Target, a DoxX family protein: MTREVKVLAGILGAAGVLHFVKPGPYEQIVPKPLPYKRELVYASGVVEVASAAMLMRPATRPLGGRLATLLLVAVFPANVQMTISAMQSSKAPWWFTAGTVLRLPLQLPLIRIAARAARSKG

Starting minibinder: LAEHLLRIHLIEYEMAKKEIKRLKKEAKSGEDKKEVEDFELLAEAYFIQTAQQIIALAAEEAHQ

The two are predicted to dock like this:
Amino acid sequence: MTREVKVLAGILGAAGVLHFVKPGPYEQIVPKPLPYKRELVYASGVVEVASAAMLMRPATRPLGGRLATLLLVAVFPANVQMTISAMQSSKAPWWFTAGTVLRLPLQLPLIRIAARAARSKG
Amino acid sequence: LAEHLLRIHLIEYEMAKKEIKRLKKEAKSGEDKKEVEDFELLAEAYFIQTAQQIIALAAEEAHQ
Repeated sequence: MTREVKVLAGILGAAGVLHFVKPGPYEQIVPKPLPYKRELVYASGVVEVASAAMLMRPATRPLGGRLATLLLVAVFPANVQMTISAMQSSKAPWWFTAGTVLRLPLQLPLIRIAARAARSKG
Repeated sequence: LAEHLLRIHLIEYEMAKKEIKRLKKEAKSGEDKKEVEDFELLAEAYFIQTAQQIIALAAEEAHQ
């Protein structure tokens, strides 16, 4: 198992657990039109932990990579919602809002690592 | 590049901590306090997710 796959599995595992331990921050970035925010946070946490476990096992690593890729692409609307929420906040300073925009391309390294794992033979 | 982004991230974290502390001290109404709490939660999500992104960038840089 490559270093970048170990790192991805660690990120997804830790993030998945955090969804259950600290759901509040994750609920804040669920796109505003979506109902059932707490439930979506918990469900995504389950899928993230499962993806991490699948990446750790050679037999399931390619499938785990496919699932992680889907998750990381699907999370991009939440990243956009973070920017929207910062723009609508009466308390967020301009440099915070700018940060939420500038970080958007940084989702690409996560997606690329997951896609490489999805293409692996295990 | 990941190292520079991490340094900026840490500066932003300290700046946000100071700003949130100030906002909590200044908040007077229940609505104002709720707006500060909402920003605090948003900031927490931002810092957690940005750290994950920077760690992934660092891992990808090392892979090259």

All structures and binding effects described here were computed rather than measured, so however plausible, they remain predictions.

## Mutant 1: p.Ala16Gly

Ala16, in the binder's first helix, rested against target Trp95. With glycine there, the modelled interface improved, and this mutant became the current lead. Gly16 only grazed Trp95, but binder Glu12 now met that ring, and binder Gln53 gained a hydrogen bond to the backbone of target Arg103. Removing the methyl group may have let the helices settle closer to the target.

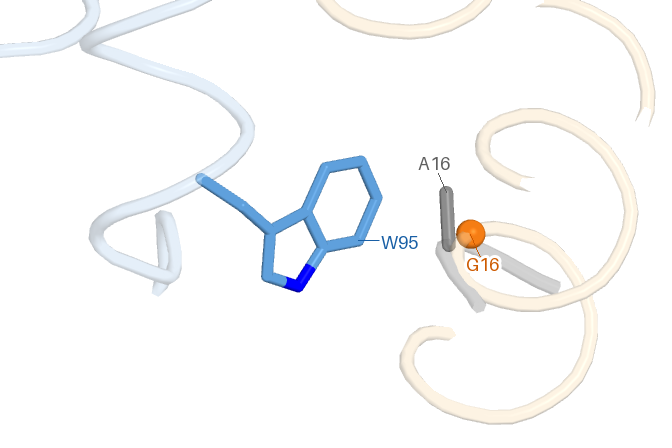
p.Ala16Gly beside target Trp95, with the old side chain in gray, the new one in orange and the target in blue. Only one of the repeated predictions is pictured each time, with dashes for its possible hydrogen bonds; a bond that most other predictions lack is treated as absent in the text.

## Mutant 2: p.Tyr46Ala

Tyr46, in the binder's second helix, lay against target Met82, Phe96, Gly99, Thr100 and Arg103. Trimming it was predicted to be harmful. Ala46 reached only Met82 and Phe96, and binder Gln49 lost its hydrogen bond to Arg103. A methyl group probably could not fill the space left by the ring.

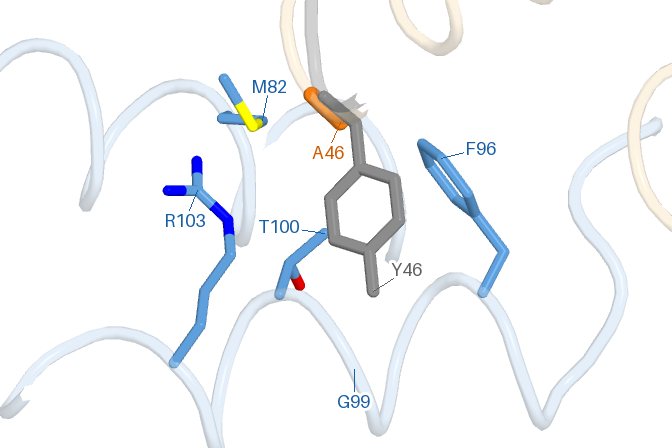
p.Tyr46Ala with target Met82, Phe96, Gly99, Thr100 and Arg103.

## Mutant 3: p.Ala2Val/p.Met15Leu/p.Ile54Met

Binder Ala2 had no lasting target contact, Met15 touched target Trp95, and Ile54 skimmed target Leu106. The modelled interface deteriorated. Leu15 still met Trp95, while Val2 and Met54 found no stable partner. Binder Leu5 lost Leu106, and binder Gln53 lost its bond to the backbone of target Arg103. No single edit could be blamed.

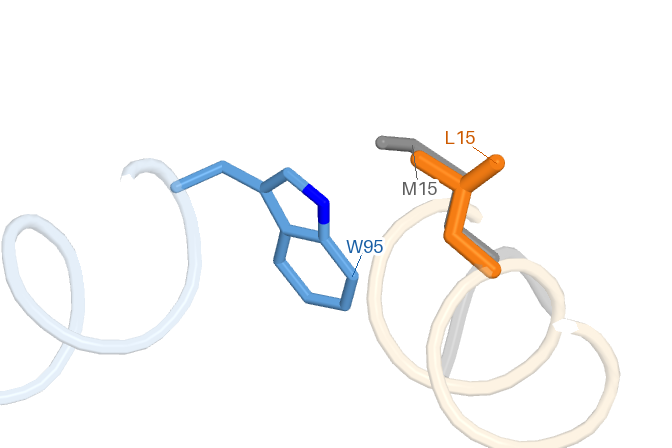
p.Met15Leu beside target Trp95.

## Mutant 4: p.Gln49Leu

Gln49, midway along the binder's second helix, hydrogen-bonded to target Arg103. Leucine was expected to help, and it joined Gly16 in the current lead. It gave up that bond for light contact with target Tyr26, Ile29, Asn79, Met82 and Arg103. This partly hydrophobic patch may suit a nonpolar side chain, especially as binder Thr50 and Gln53 still bonded to the arginine.

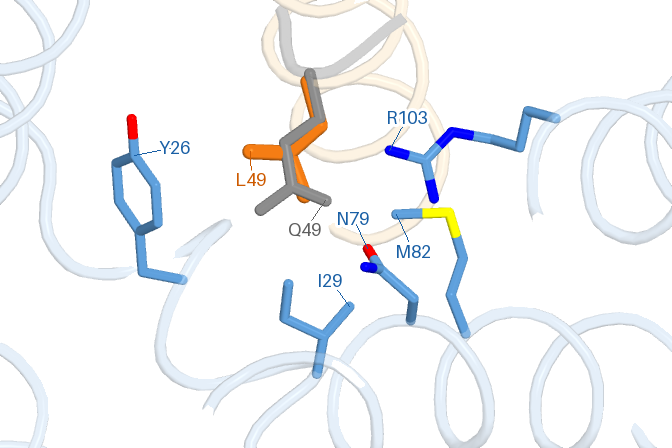
p.Gln49Leu among target Tyr26, Ile29, Asn79, Met82 and Arg103.

## Mutant 5: p.Glu60Val

Near the binder's C-terminus, Glu60 touched target Pro109 and formed salt bridges with target Arg112 and Arg116. Valine made the modelled interface deteriorate sharply. It contacted target Pro109, Arg112 and Ile113, and binder His63 gained a hydrogen bond to Arg116, but these apparently could not replace the charge pairing.

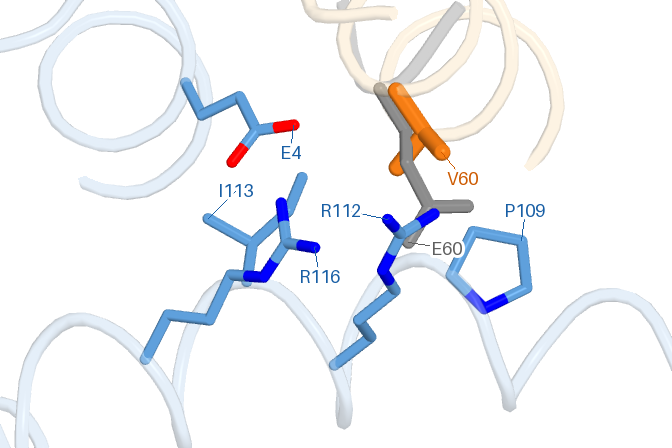
p.Glu60Val with target Pro109, Arg112, Ile113 and Arg116.

## Mutant 6: p.Val36Tyr

Val36, early in the binder's second helix, leaned on target Lys91. The edit was predicted to be very harmful. Tyr36 hardly met the lysine, and although binder Glu19 gained contact with target Pro93, the backbone hydrogen bond between binder Asp38 and target Gln28 disappeared. The bulky ring may have shifted this end of the binder.

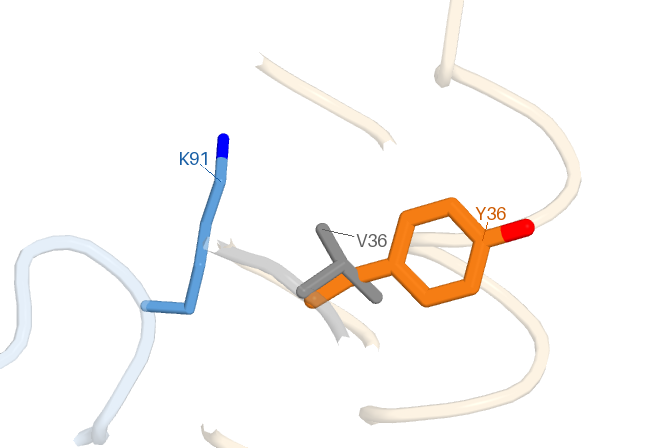
p.Val36Tyr beside target Lys91.

## Mutant 7: p.Val36Trp/p.Leu42Ile/p.Thr50Trp

On the binder, Val36 touched target Lys91, Leu42 nestled among target Gln28, Met82, Ser85, Ala86 and Phe96, and Thr50 hydrogen-bonded to target Arg103. Together the edits were expected to hurt badly. The binder could not be placed reliably, leaving its new contacts unknown. Crowding by the tryptophans was plausible, but the edits' effects could not be separated.

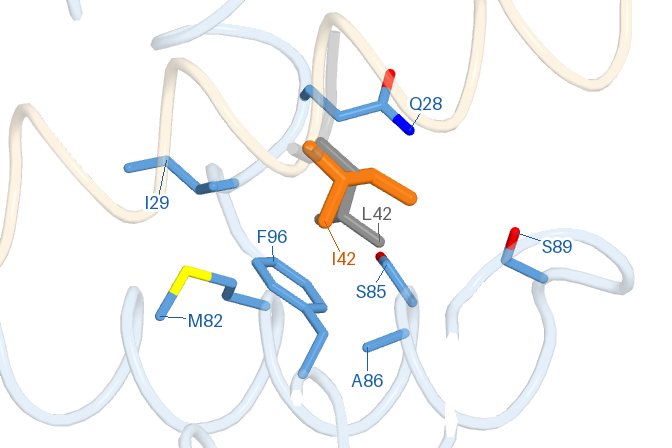
The p.Leu42Ile site with target Gln28, Met82, Ser85, Ala86 and Phe96.

## Mutant 8: p.Glu60Ala

This edit removed the binder carboxylate that paired with target Arg112 and Arg116. The predicted harm was large. Ala60 merely brushed target Glu4, which binder Ala59 no longer touched. As with valine, the missing salt bridges were the likely cause.

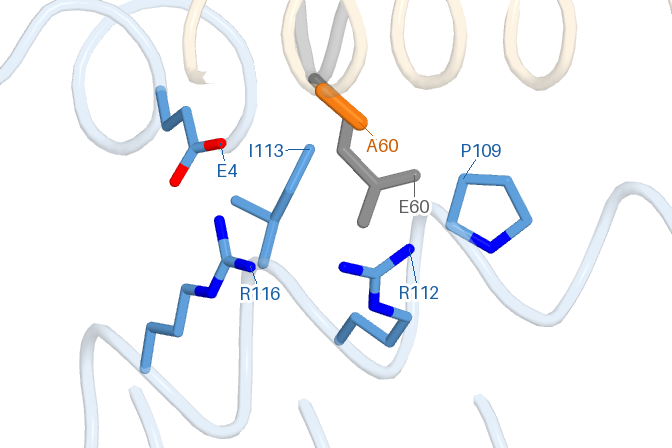
p.Glu60Ala with target Glu4, Pro109, Arg112 and Arg116.

## Mutant 9: p.Ala59Tyr

Binder Ala59 sat against Glu4 and Val7 of the target's first helix. With tyrosine, the modelled interface deteriorated greatly. The ring contacted target Arg3, Glu4 and Ile113, while binder Glu60 lost its salt bridge to target Arg112 and binder His63 left Glu4. The added bulk probably displaced these neighbours.

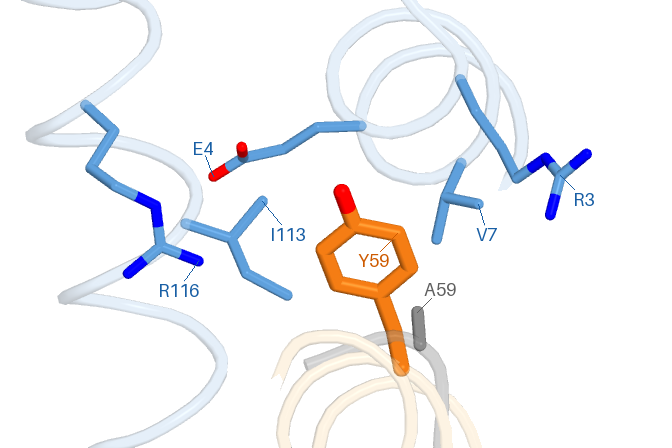
p.Ala59Tyr with target Arg3, Glu4, Val7 and Ile113.

## Mutant 10: p.Tyr46Phe

Only the hydroxyl was removed from binder Tyr46, which lay against target Met82, Phe96, Gly99, Thr100 and Arg103. This was expected to hurt. Phe46 kept all those partners, though binder Glu12 lost target Trp95. The hydroxyl seemed to matter, but the local contacts did not show why.

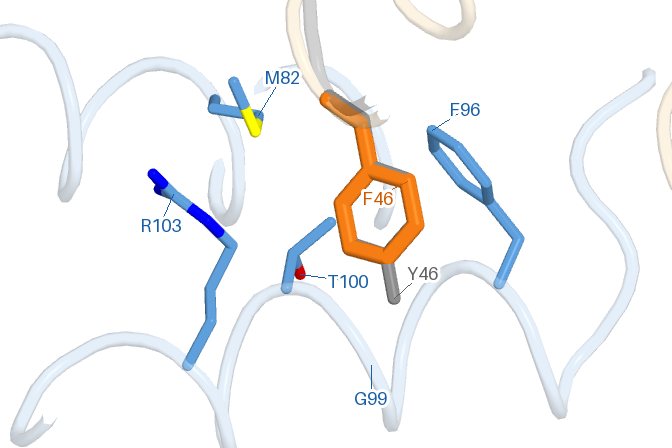
p.Tyr46Phe with target Met82, Phe96, Gly99, Thr100 and Arg103.

## Mutant 11: p.Leu5Met/p.Phe39Glu/p.Ala56Phe

In the binder, Leu5 touched target Leu106, Phe39 covered target Lys91, Ala92, Pro93 and Phe96, and Ala56 faced target Leu110. The combination was predicted to be severely harmful, and no trustworthy arrangement of the complex emerged. A charge in place of the ring at 39, or bulk at 56, could have been responsible, but no edit was tested alone.

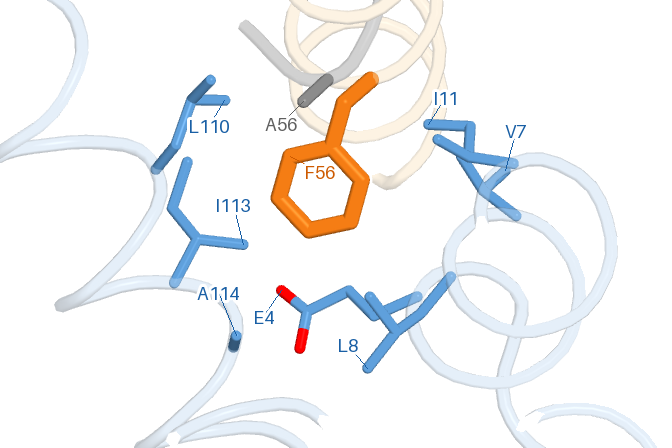
The p.Ala56Phe site with target Val7, Ile11, Leu110 and Ile113.

## Mutant 12: p.Ala59Ser

Serine added a hydroxyl to binder Ala59, the neighbour of target Glu4 and Val7. The modelled interface deteriorated steeply. Ser59 kept only Val7, and binder His63 also lost Glu4. Taken with the tyrosine result, this suggested a snug site that tolerated neither bulk nor polarity.

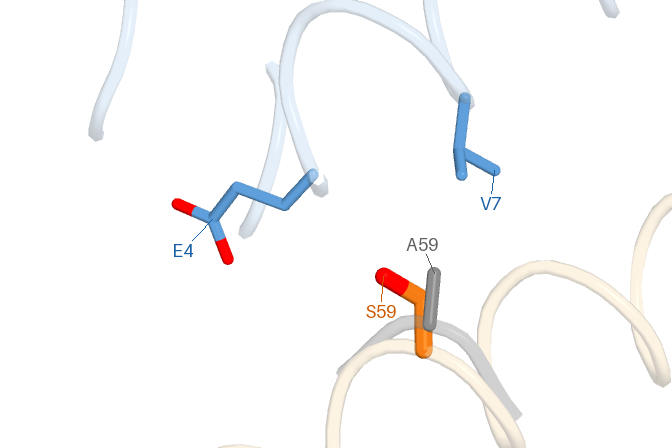
p.Ala59Ser beside target Glu4 and Val7.

## Mutant 13: p.Lys17Arg/p.Lys21Ala/p.Gln52Glu

Lys17 and Lys21, in the binder's first helix, had no persistent target contact, while Gln52, in its second, touched target Ile11. The edits were predicted to be helpful, and all three entered the current lead. Glu52 still met Ile11, and Arg17 and Ala21 stayed out of the interface. The contacts neither explained the gain nor singled out an edit.

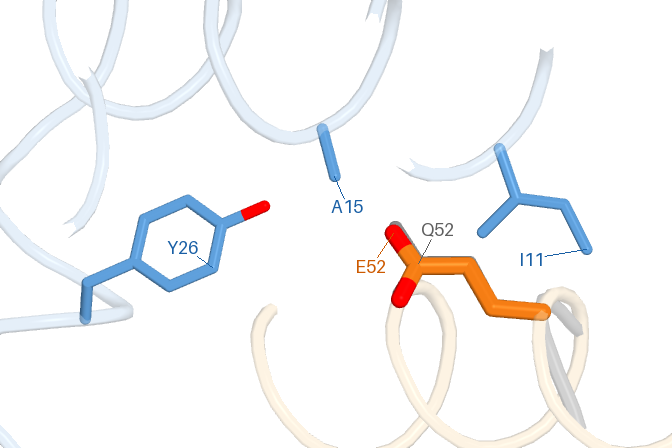
p.Gln52Glu with target Ile11, Ala15 and Tyr26.

## Mutant 14: p.Glu52Asp

The binder's new Glu52, lying against target Ile11, was shortened by a methylene group without a change of charge. This was expected to hurt a great deal. Asp52 still touched Ile11, but binder Ala45 parted from target Ile29. Aspartate's shorter reach and lower helix propensity, relative to both glutamate and glutamine, may have been the cause.

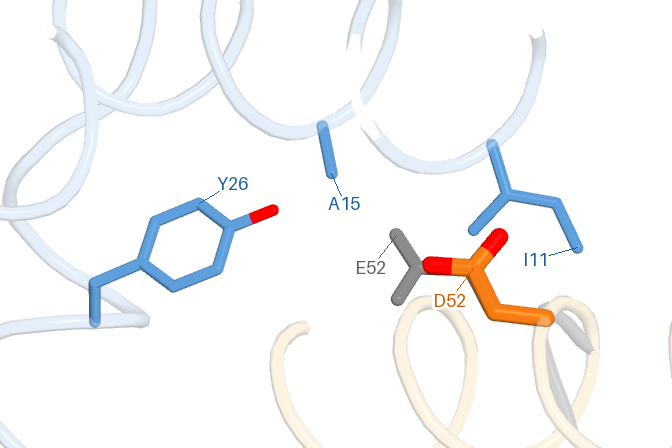
p.Glu52Asp with target Ile11, Ala15 and Tyr26.

## Mutant 15: p.Glu35Asn/p.Leu42His/p.Tyr46Met

Binder Glu35 hydrogen-bonded to target Ser90 and touched target Lys91, while binder Leu42 and Tyr46 shared the surface around target Met82 and Phe96. A large deterioration of the modelled interface followed. Asn35 lost the Ser90 bond, and Met46 lost target Thr100. His42 gained a hydrogen bond to target Gln28 but let go of target Met82 and Ala86. Poorer hydrophobic packing probably contributed, though each edit's share was unknown.

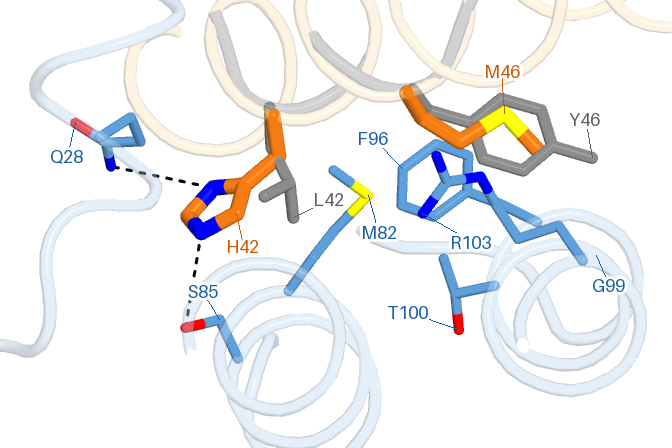
p.Leu42His/p.Tyr46Met with target Gln28, Met82, Phe96, Thr100 and Arg103.

## Mutant 16: p.Glu60Val

Valine again replaced binder Glu60, the partner of target Pro109, Arg112 and Arg116, now in a current lead carrying Arg17, Ala21 and Glu52. It was predicted to be harmful, though less so than before. Val60 touched target Pro109 and Ile113, and once more nonpolar contact seemed a poor substitute for salt bridges.

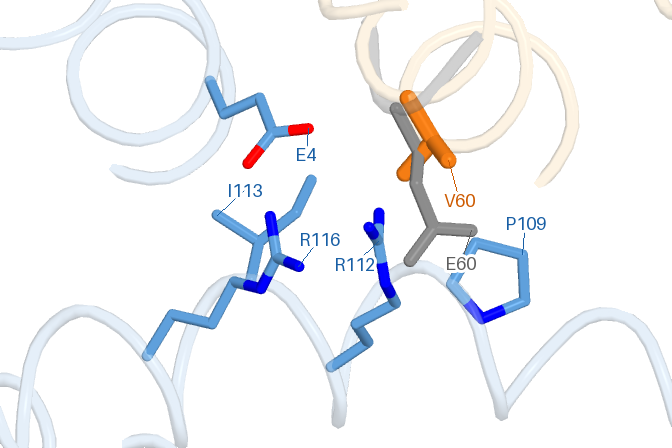
p.Glu60Val with target Pro109, Arg112, Ile113 and Arg116.

## The final design

The best design was mutant 13, which carried p.Ala16Gly/p.Lys17Arg/p.Lys21Ala/p.Gln49Leu/p.Gln52Glu. Its interface was modelled with confidence and was greatly improved over the start.

Final sequence: LAEHLLRIHLIEYEMGRKEIARLKKEAKSGEDKKEVEDFELLAEAYFILTAEQIIALAAEEAHQ

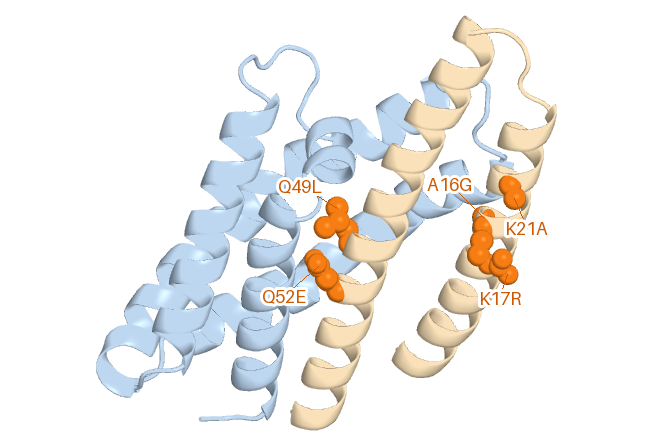
The final complex, with the target in pale blue, the binder in pale orange and side chains that differ from the start as orange spheres.

## What the predictions favored

The binder's second helix carried most of the modelled interface. Its Phe39, Leu42 and Tyr46 gathered around target Phe96, and tyrosine was preferred at 46 over both alanine and phenylalanine. Binder Thr50 and Gln53 supplied hydrogen bonds to target Arg103, with leucine favored over glutamine at nearby position 49. Binder position 59 called for a small nonpolar residue, and position 60 for a glutamate facing target Arg112 and Arg116. Glycine was favored at binder position 16, beside target Trp95, and valine at 36, beside target Lys91. Glutamate suited binder position 52, though it was introduced only alongside other edits.

The predictions argued against large aromatic residues at binder positions 36 and 59, serine at 59, aspartate at 52, and removing the charge at 60. Polar replacements at 39 and 42 and bulky ones at 50 and 56 also looked risky, but only on the evidence of combined edits.